The target is a molecular chaperone from Vibrio. The site lies on its helices, where hydrophobic side chains are interspersed with charged and polar ones, and the binder is a helical miniprotein of 64 residues. Every structure and outcome here is a computational prediction, and none comes from a laboratory measurement.

Target sequence: MKKIVKAAGISLVILSSSFMAHSAEAVQKIGYVSTGYLMSKLPQREAIVKQLQQENRDDQAELQKLEAKINTKIEQAKRDRELLGEEGLQKLQIEIASLQKEGQLKANKFKKERQEREYNAQRDMGKLIQDAVSKIAEAEGYDIVVDSQALQYAKPDLNLTEKVLAELK

Starting binder sequence: MSEPSPESEERLREAAEELERLAGEKDAPAVIAAFRRYRDEALESGENPYDLIIIYFKAVRTLV

Predicted structure:
């Protein structure tokens, strides 16, 4: 009976201490991170940027093919004007106008697609960072984590940036 | 995924103005040579030359 009461008392004290500690700490624990720094150091960033660069190069190569076609036809029109005659020159002008319209449409399309790729890449990296921030905040008992851009001052001990970066690696 | 810098945007704007001026003069060799130089410079710097490319395609319609 004494051993049973002693074990029950220990269990009760442990539970009570846990409740009392939680109630006594009714203060919010707020950390911060530099999202910009985390973005710049994200391990996945190099692969994401490399893929964007390849897609942008492929689009540029397609536009350069159109540029070369147009430039060749402009030079042909200048060089061979008398051999082409009025009808031949008019046909070249129509071909150049067609390629010019295609080039405008593709350049505008690729501009929008590049912006969308960059936005989507930033969003995807932001999610990786958010997930890591949440993991570190939960593990270390933080209630709120803010971006350092929102702060004029905070104690360095509340800076979670390097811990979050280590979690991302 | 850097945003264009103010210096980068100004360089592209100045290049675009030169291309429009040369196209207004109907100097096709000058337009072609200037565009190739500005485009290649932008690409080597990692800049986005699409506004310049769009201006080039608009300008070539007037050169023939």
């Amino acid at each position: 009976m004494k051993k049973i009461v002693k074990a029950a008392g220990i269990s009760l004290v442990i539970l009570s201490s846990s409740f009392m500690a939680h109630s006594a700490e009714a203060v919010q624990k707020i950390g911060y991170v530099s999202t910009g720094y985390l973005m710049s150091k994200l391990p996945q960033r190099e692969a994401i940027v490399k893929q964007l660069q390849q897609e942008n190069r492929d689009d540029q190569a397609e536009l350069q093919k159109l540029e070369a076609k147009i430039n060749t036809k402009i030079e042909q029109a200048k060089r061979d004007r008398e051999l082409l005659g009025e009808e031949g020159l008019q046909k070249l002008q129509i071909e150049i106008a067609s390629l010019q319209k295609e080039g405008q449409l593709k350049a505008n399309k690729f501009k929008k697609e590049r912006q969308e790729r960059e936005y989507n890449a930033q969003r995807d990296m932001g999610k990786l960072i958010q997930d890591a921030v949440s993991k570190i905040a939960e593990a270390e008992g933080y209630d709120i984590v803010v971006d350092s851009q929102a702060l004029q001052y905070a104690k360095p001990d509340l800076n979670l940036t390097e811990k979050v970066l280590a979690e991302l690696k | 995924m850097s945003e264009p810098s103010p210096e980068s945007e100004e360089r592209l704007r100045e290049a675009a103005e030169e291309l429009e001026r040369l196209a207004g003069e109907k100097d096709a060799p000058a337009v072609i040579a200037a565009f190739r130089r500005y485009r290649d410079e932008a690409l080597e710097s990692g800049e986005n030359p699409y506004d310049l490319i769009i201006i080039y395609f608009k300008a070539v319609r007037t050169l023939v």

Each candidate carries one or more replacements in the binder and is compared with the working design, the best one so far. At first, that is the starting binder.

What happens with M to L at position 1 and N to P at position 48, both in loops, together with V to I at position 60 in helix 3?

Result: Predicted affinity falls. Binder M1 lies against target L52, E118, A121 and M125, whereas leucine keeps only E118. Proline preserves the contact with target R114. Isoleucine loses target I70 but gains a backbone hydrogen bond to Q100, and binder V64 gains one to target Q93. The lost hydrophobic packing may outweigh these gains, though no single replacement can be blamed.

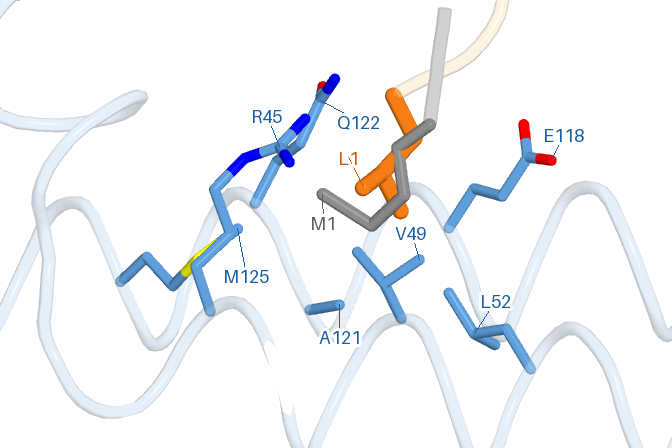
M to L at position 1 near target L52, E118, A121 and M125, with the old side chain gray, the new one orange and target residues blue. Each close-up shows one of several predicted models, with close polar atoms joined by dashes; a bond that most other predictions lack is treated as absent in the text.

How does the binder respond to F to I at position 35 in helix 2, with D to V at position 51 and F to M at position 57 in helix 3?

Result: The calculation strongly disfavors this candidate and finds no reliable placement for it. In the working design, binder F35 touches target E67, binder D51 forms a salt bridge with target K111, and binder F57 nestles among target L66, I70, Q100, G103 and Q104. Removing two aromatic rings and a charge pair at once leaves the cause unresolved.

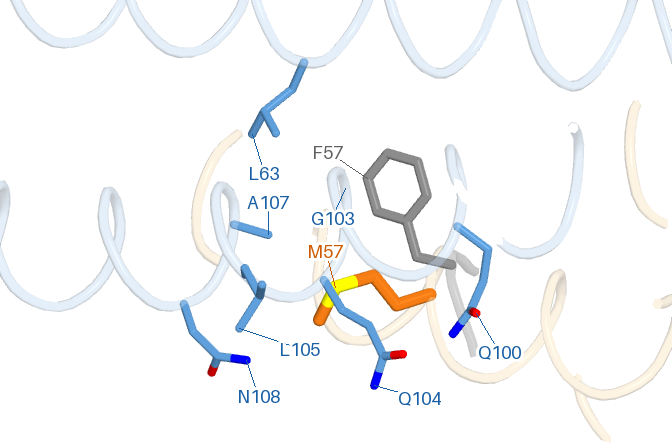
F to M at position 57, overlaid on the earlier design's pose, near target Q100, G103 and Q104.

What about M to Q at position 1, combined with I to V at position 53 and V to M at position 60 in helix 3?

Result: This is a far poorer predicted binder, with no dependable bound arrangement. Glutamine brings a polar group to target L52 and M125, valine shortens the side chain facing target L63, and methionine lengthens the one facing target I70 and I74. Any of these could disturb the hydrophobic fit.

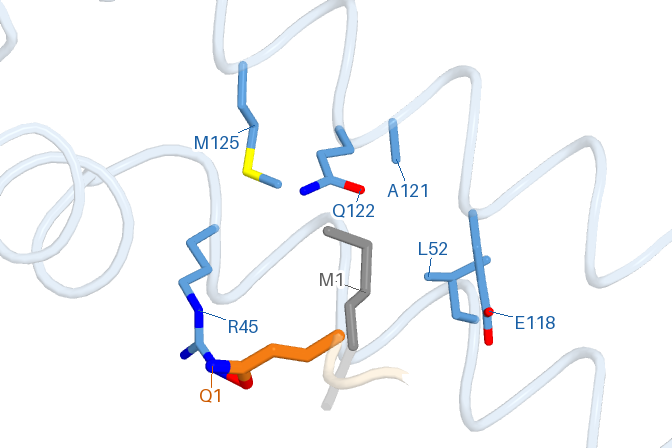
M to Q at position 1 near target L52, E118, A121 and M125.

What does F to M at position 35 do by itself?

Result: Predicted binding is essentially unchanged, and the replacement is not kept. Methionine only grazes target E67, where phenylalanine rests against it, and binder I54 loses its contact with target A107. Neither the ring nor that neighboring contact appears essential.

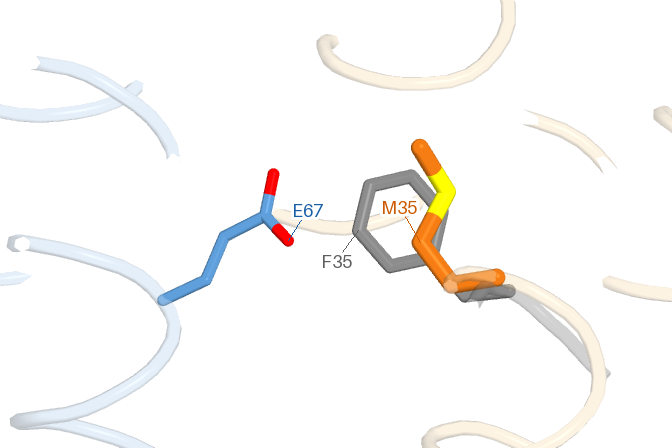
F to M at position 35 beside target E67.

What follows from E to I at position 18 in helix 1, N to L at loop position 48, and R to P at position 61 in helix 3?

Result: The candidate scores level with the working design, which stays in place. Binder position 18 has no lasting target contact in either form. Leucine trades target R114 for N56 and Q60, proline still touches target Q100, and binder V64 loses target I74. Proline usually disrupts helices, but may be tolerated so near the chain's end.

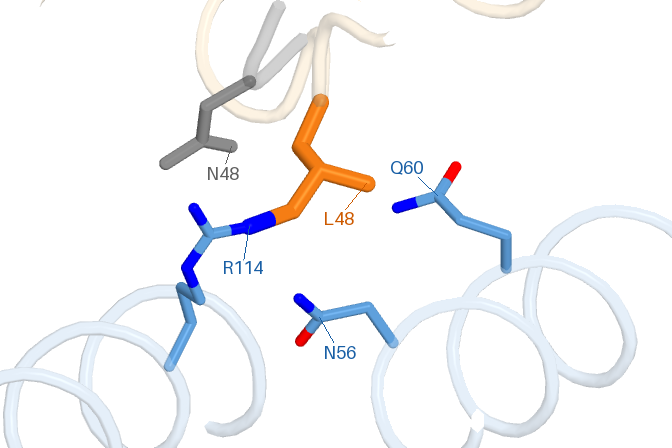
N to L at position 48 with target N56, Q60 and R114.

How does Y compare with the original residue, in a lone replacement of R to Y at position 61?

Result: Tyrosine is predicted to impair binding. Both side chains lie against target Q100, so the contacts do not explain the decline. The candidate with proline here holds level without the positive charge, which hints that the bulky ring is the difficulty.

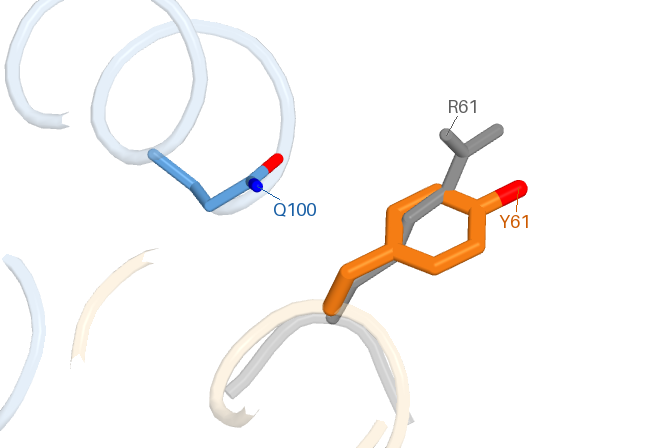
R to Y at position 61 beside target Q100.

What is the effect of R to V at position 39, in helix 2?

Result: Predicted affinity falls sharply, and the binder no longer docks convincingly. Binder R39 runs alongside target Q64 and forms a salt bridge with E67. Valine has neither the reach nor the charge to do this, and it is also less suited to a helix. Since this is the only replacement, the arginine clearly matters to the prediction, probably through its pairing with the glutamate.

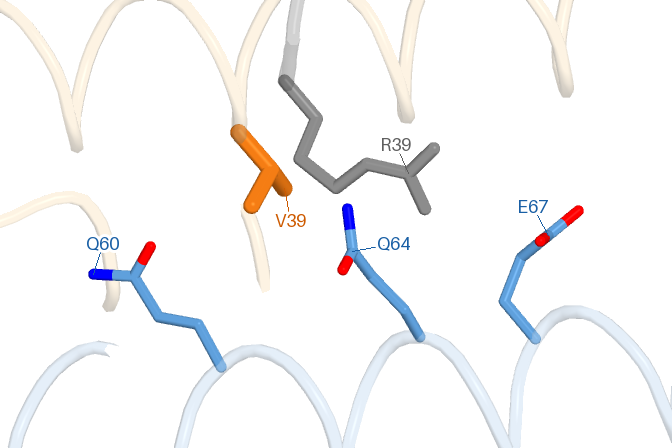
R to V at position 39 near target Q60, Q64 and E67.

And S to K at position 45, at the end of helix 2?

Result: The replacement is predicted to improve binding, and this candidate becomes the working design. Neither serine nor lysine makes sustained contact with the target, so the contacts offer no explanation. Lysine might stabilize the helix end or shift the binder's overall charge usefully, but both ideas are conjecture.

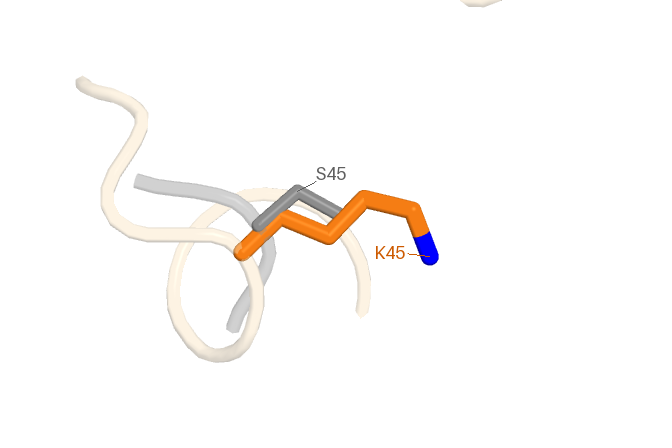
S to K at position 45, with no target residue close enough to be drawn.

With binder K45 in place, what comes of N to A at position 48, I to Y at position 54 in helix 3, and V to I at position 60?

Result: The candidate scores far below the working design. Alanine keeps target R114 but loses N56. Tyrosine touches target Q104 and N108 in place of A107 and N108. Isoleucine gains a backbone hydrogen bond to target Q100 while losing both I70 and I74. Elsewhere, binder F57 picks up target E67 and binder Y50 loses target A107. The larger side chains may push helix 3 off its hydrophobic contacts, though their separate effects are unknown.

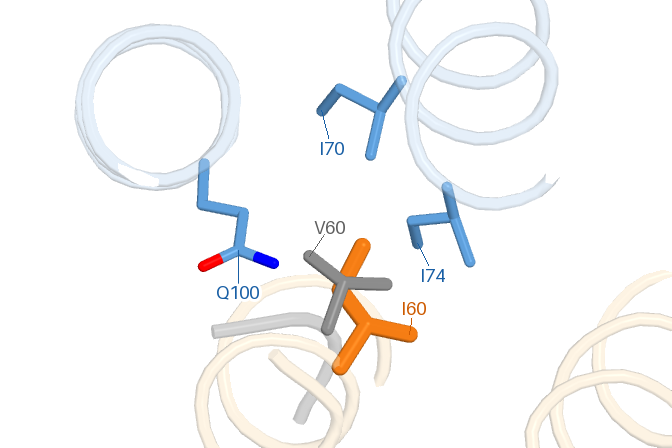
V to I at position 60 with target I70, I74 and Q100.

How do D to Q at position 51, Y to F at position 56 and F to N at position 57, all in helix 3, fare together?

Result: They are heavily disfavored by the calculation, which yields no trustworthy complex. Glutamine lacks the charge that pairs with target K111. Phenylalanine lacks the hydroxyl with which binder Y56 can hydrogen-bond to target N71. Asparagine puts a small polar group where a ring meets target L66 and I70. Each is a plausible contributor.

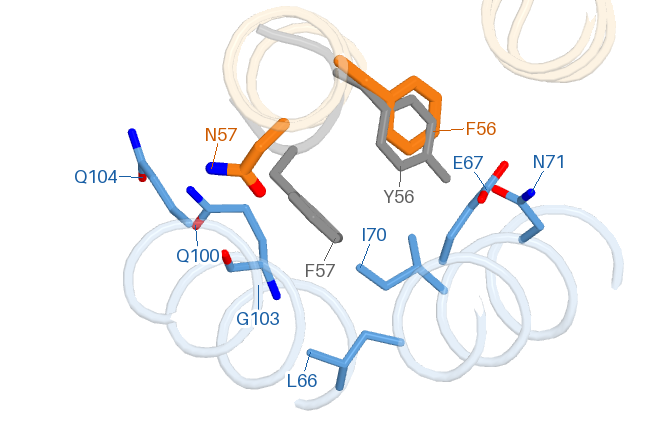
Y to F at position 56 and F to N at position 57, overlaid on the earlier design's pose, near target L66, E67, I70, N71 and Q100.

What happens with F to L at position 35, R to Y at position 39 and V to A at position 60?

Result: Predicted affinity drops steeply, and the binder's placement becomes uncertain. Tyrosine cannot form the salt bridge with target E67, which may be explanation enough, given the effect of valine there. Leucine also alters the side chain facing E67, and alanine offers less surface to target I70 and I74.

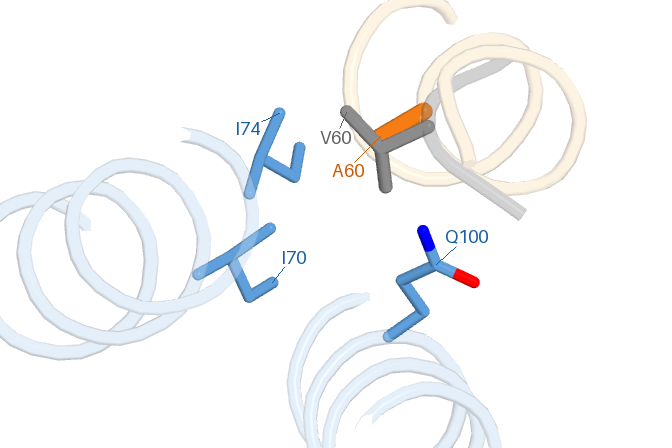
V to A at position 60 near target I70, I74 and Q100.

What does M to L at position 1 do without accompanying replacements?

Result: It makes no appreciable difference to predicted binding and is not adopted. In the current working design, binder M1 touches target L52, while leucine settles against target Q122 and M125. Binder Y50 also loses target A107. The chain's start seems able to exchange one resting place for another at little cost.

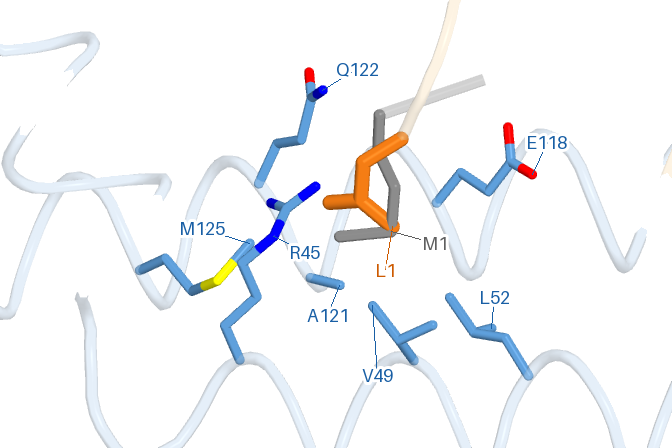
M to L at position 1 near target L52, Q122 and M125.

And F to N at position 57 on its own?

Result: This makes a much poorer predicted binder, for which no credible docked structure emerges. Binder F57 spans both target helices, covering L66 and I70 on one and Q100, G103 and Q104 on the other. Glycine has no side chain, so G103 plausibly leaves room for a broad ring. Asparagine is probably too small and polar to fill that space. This replacement could by itself account for the earlier triple that includes it.

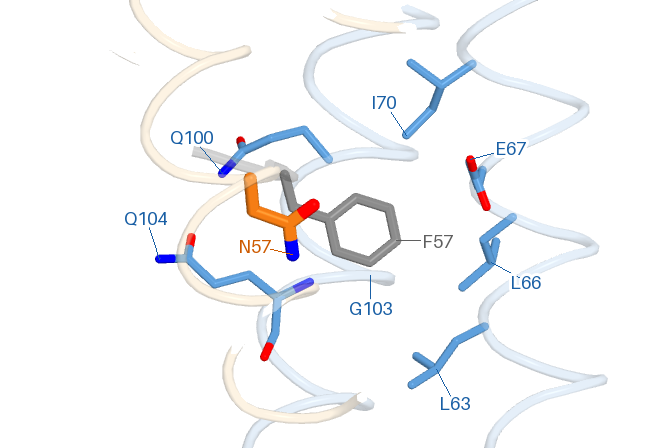
F to N at position 57, overlaid on the earlier design's pose, among target L66, I70, Q100, G103 and Q104.

How does the binder fare with A to R at position 28 and F to I at position 35 in helix 2, plus K to I at position 58 in helix 3?

Result: The combination is predicted to impair binding severely. Binder A28 brushes target I74, but arginine makes no lasting contact, and isoleucine at position 35 loses target E67. Isoleucine at position 58 rests against target Q104, which lysine only skims. Binder Y50 loses target A107 and binder V60 loses target I74. The interface seems to loosen in several places, with no single cause isolated.

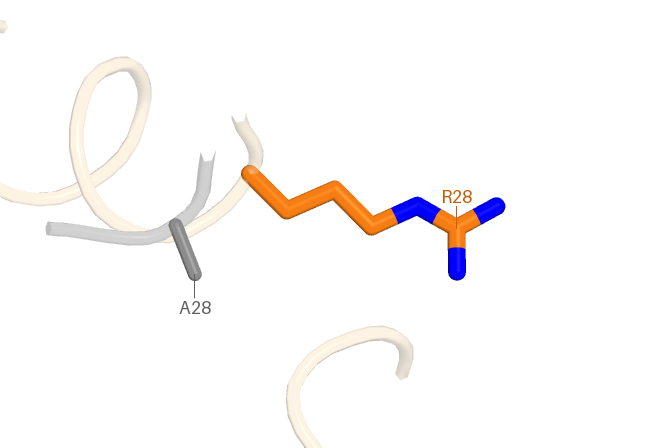
A to R at position 28, with the old binder overlaid on the new pose and no target residue close enough to be drawn.

What about M to L at position 1, G to A at position 24 in helix 1, and R to A at position 36 in helix 2?

Result: Predicted affinity rises, and all three replacements enter the working design. Leucine keeps target L52 and adds E118 and Q122, while binder V64 gains target A77. Position 24 stays clear of the target. Binder R36 only brushes target E67 and N71, and alanine retains a faint contact with E67. Because the leucine alone changes little, the gain probably involves one or both alanines, perhaps through steadier helices, since alanine favors helix much more than glycine does.

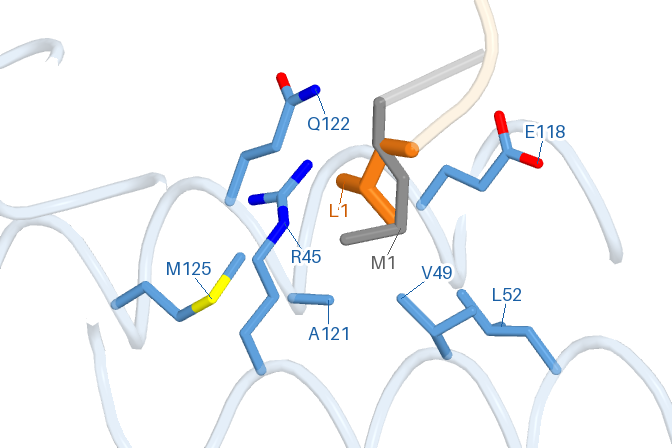
M to L at position 1 near target L52, E118 and Q122.

What follows from F to H at position 35, I to W at position 54 and F to M at position 57?

Result: The candidate scores far below the new working design, despite some added contacts. Histidine hydrogen-bonds to target E67, binder P49 reaches target Q60, and binder Y50 reaches target D59. Tryptophan lies against target Q104, whereas isoleucine lightly touches A107 and N108. Methionine keeps target I70, Q100 and Q104 and adds a backbone hydrogen bond to Q100, but loses L66 and G103. The new contacts apparently cannot make up for the altered fit of helix 3, although the replacements are not separated.

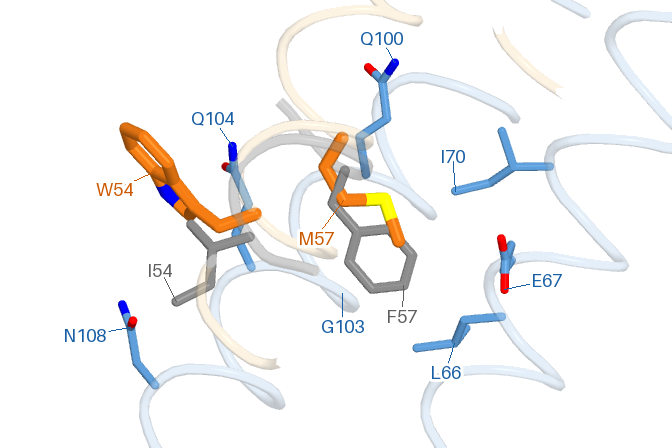
I to W at position 54 and F to M at position 57 near target L66, I70, Q100, G103, Q104 and N108.

How do Y to F at position 50, I to E at position 54 and F to I at position 57 act together in helix 3?

Result: The calculation disfavors them by a wide margin and cannot place the binder with confidence. Binder Y50, which lies against target L63, A107, F110 and K111, loses its hydroxyl. Glutamate brings a charge near target A107, and isoleucine removes the ring at position 57. The ring's loss is a reasonable suspect, given the result with asparagine, but the other replacements may contribute.

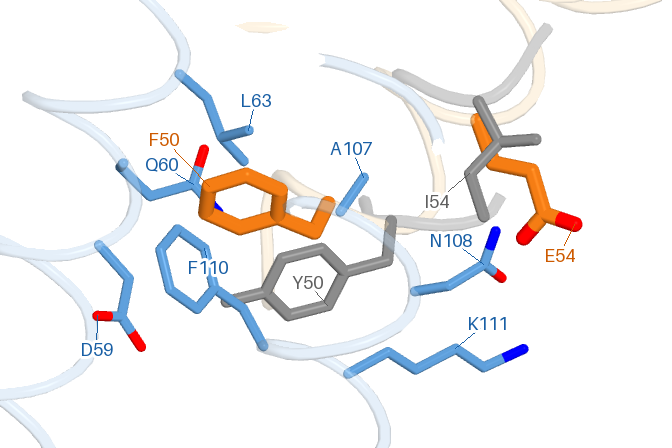
Y to F at position 50 and I to E at position 54, overlaid on the earlier design's pose, near target L63, A107, F110 and K111.

The best design overall carries M to L at position 1, G to A at position 24, R to A at position 36 and S to K at position 45. It is a far better predicted binder than the start, and its interface is modelled with confidence.

Final binder sequence: LSEPSPESEERLREAAEELERLAAEKDAPAVIAAFARYRDEALEKGENPYDLIIIYFKAVRTLV

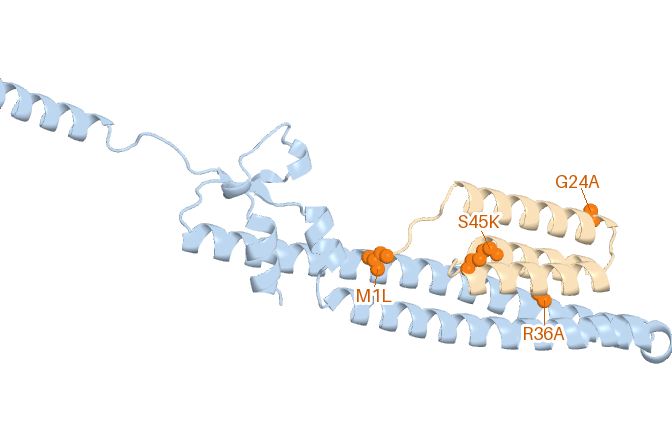
The whole final complex, with the target pale blue, the binder pale orange and the side chains that differ from the start as orange spheres.

Against this target, the predictions most clearly favor a broad aromatic ring at binder position 57, between target L66, I70 and G103, and a long, positively charged side chain at binder position 39, paired with target E67. A lone replacement of either is very costly in the calculation.

They also favor keeping the surrounding contacts, although these are changed only in combinations: binder Y50 against target L63 and F110, binder D51 paired with target K111, binder I53 against target L63, binder Y56 hydrogen-bonded to target N71, and a compact binder V60 against target I70 and I74. Binder positions 1 and 35 each accept at least one other hydrophobic side chain.

The predictions argue against tyrosine at binder position 61 and, less certainly, against bulky rings at position 54 or a change of size at position 60. What they favor is leaving the central contacts intact while adjusting the chain's start and helix positions at or beyond the edge of the interface.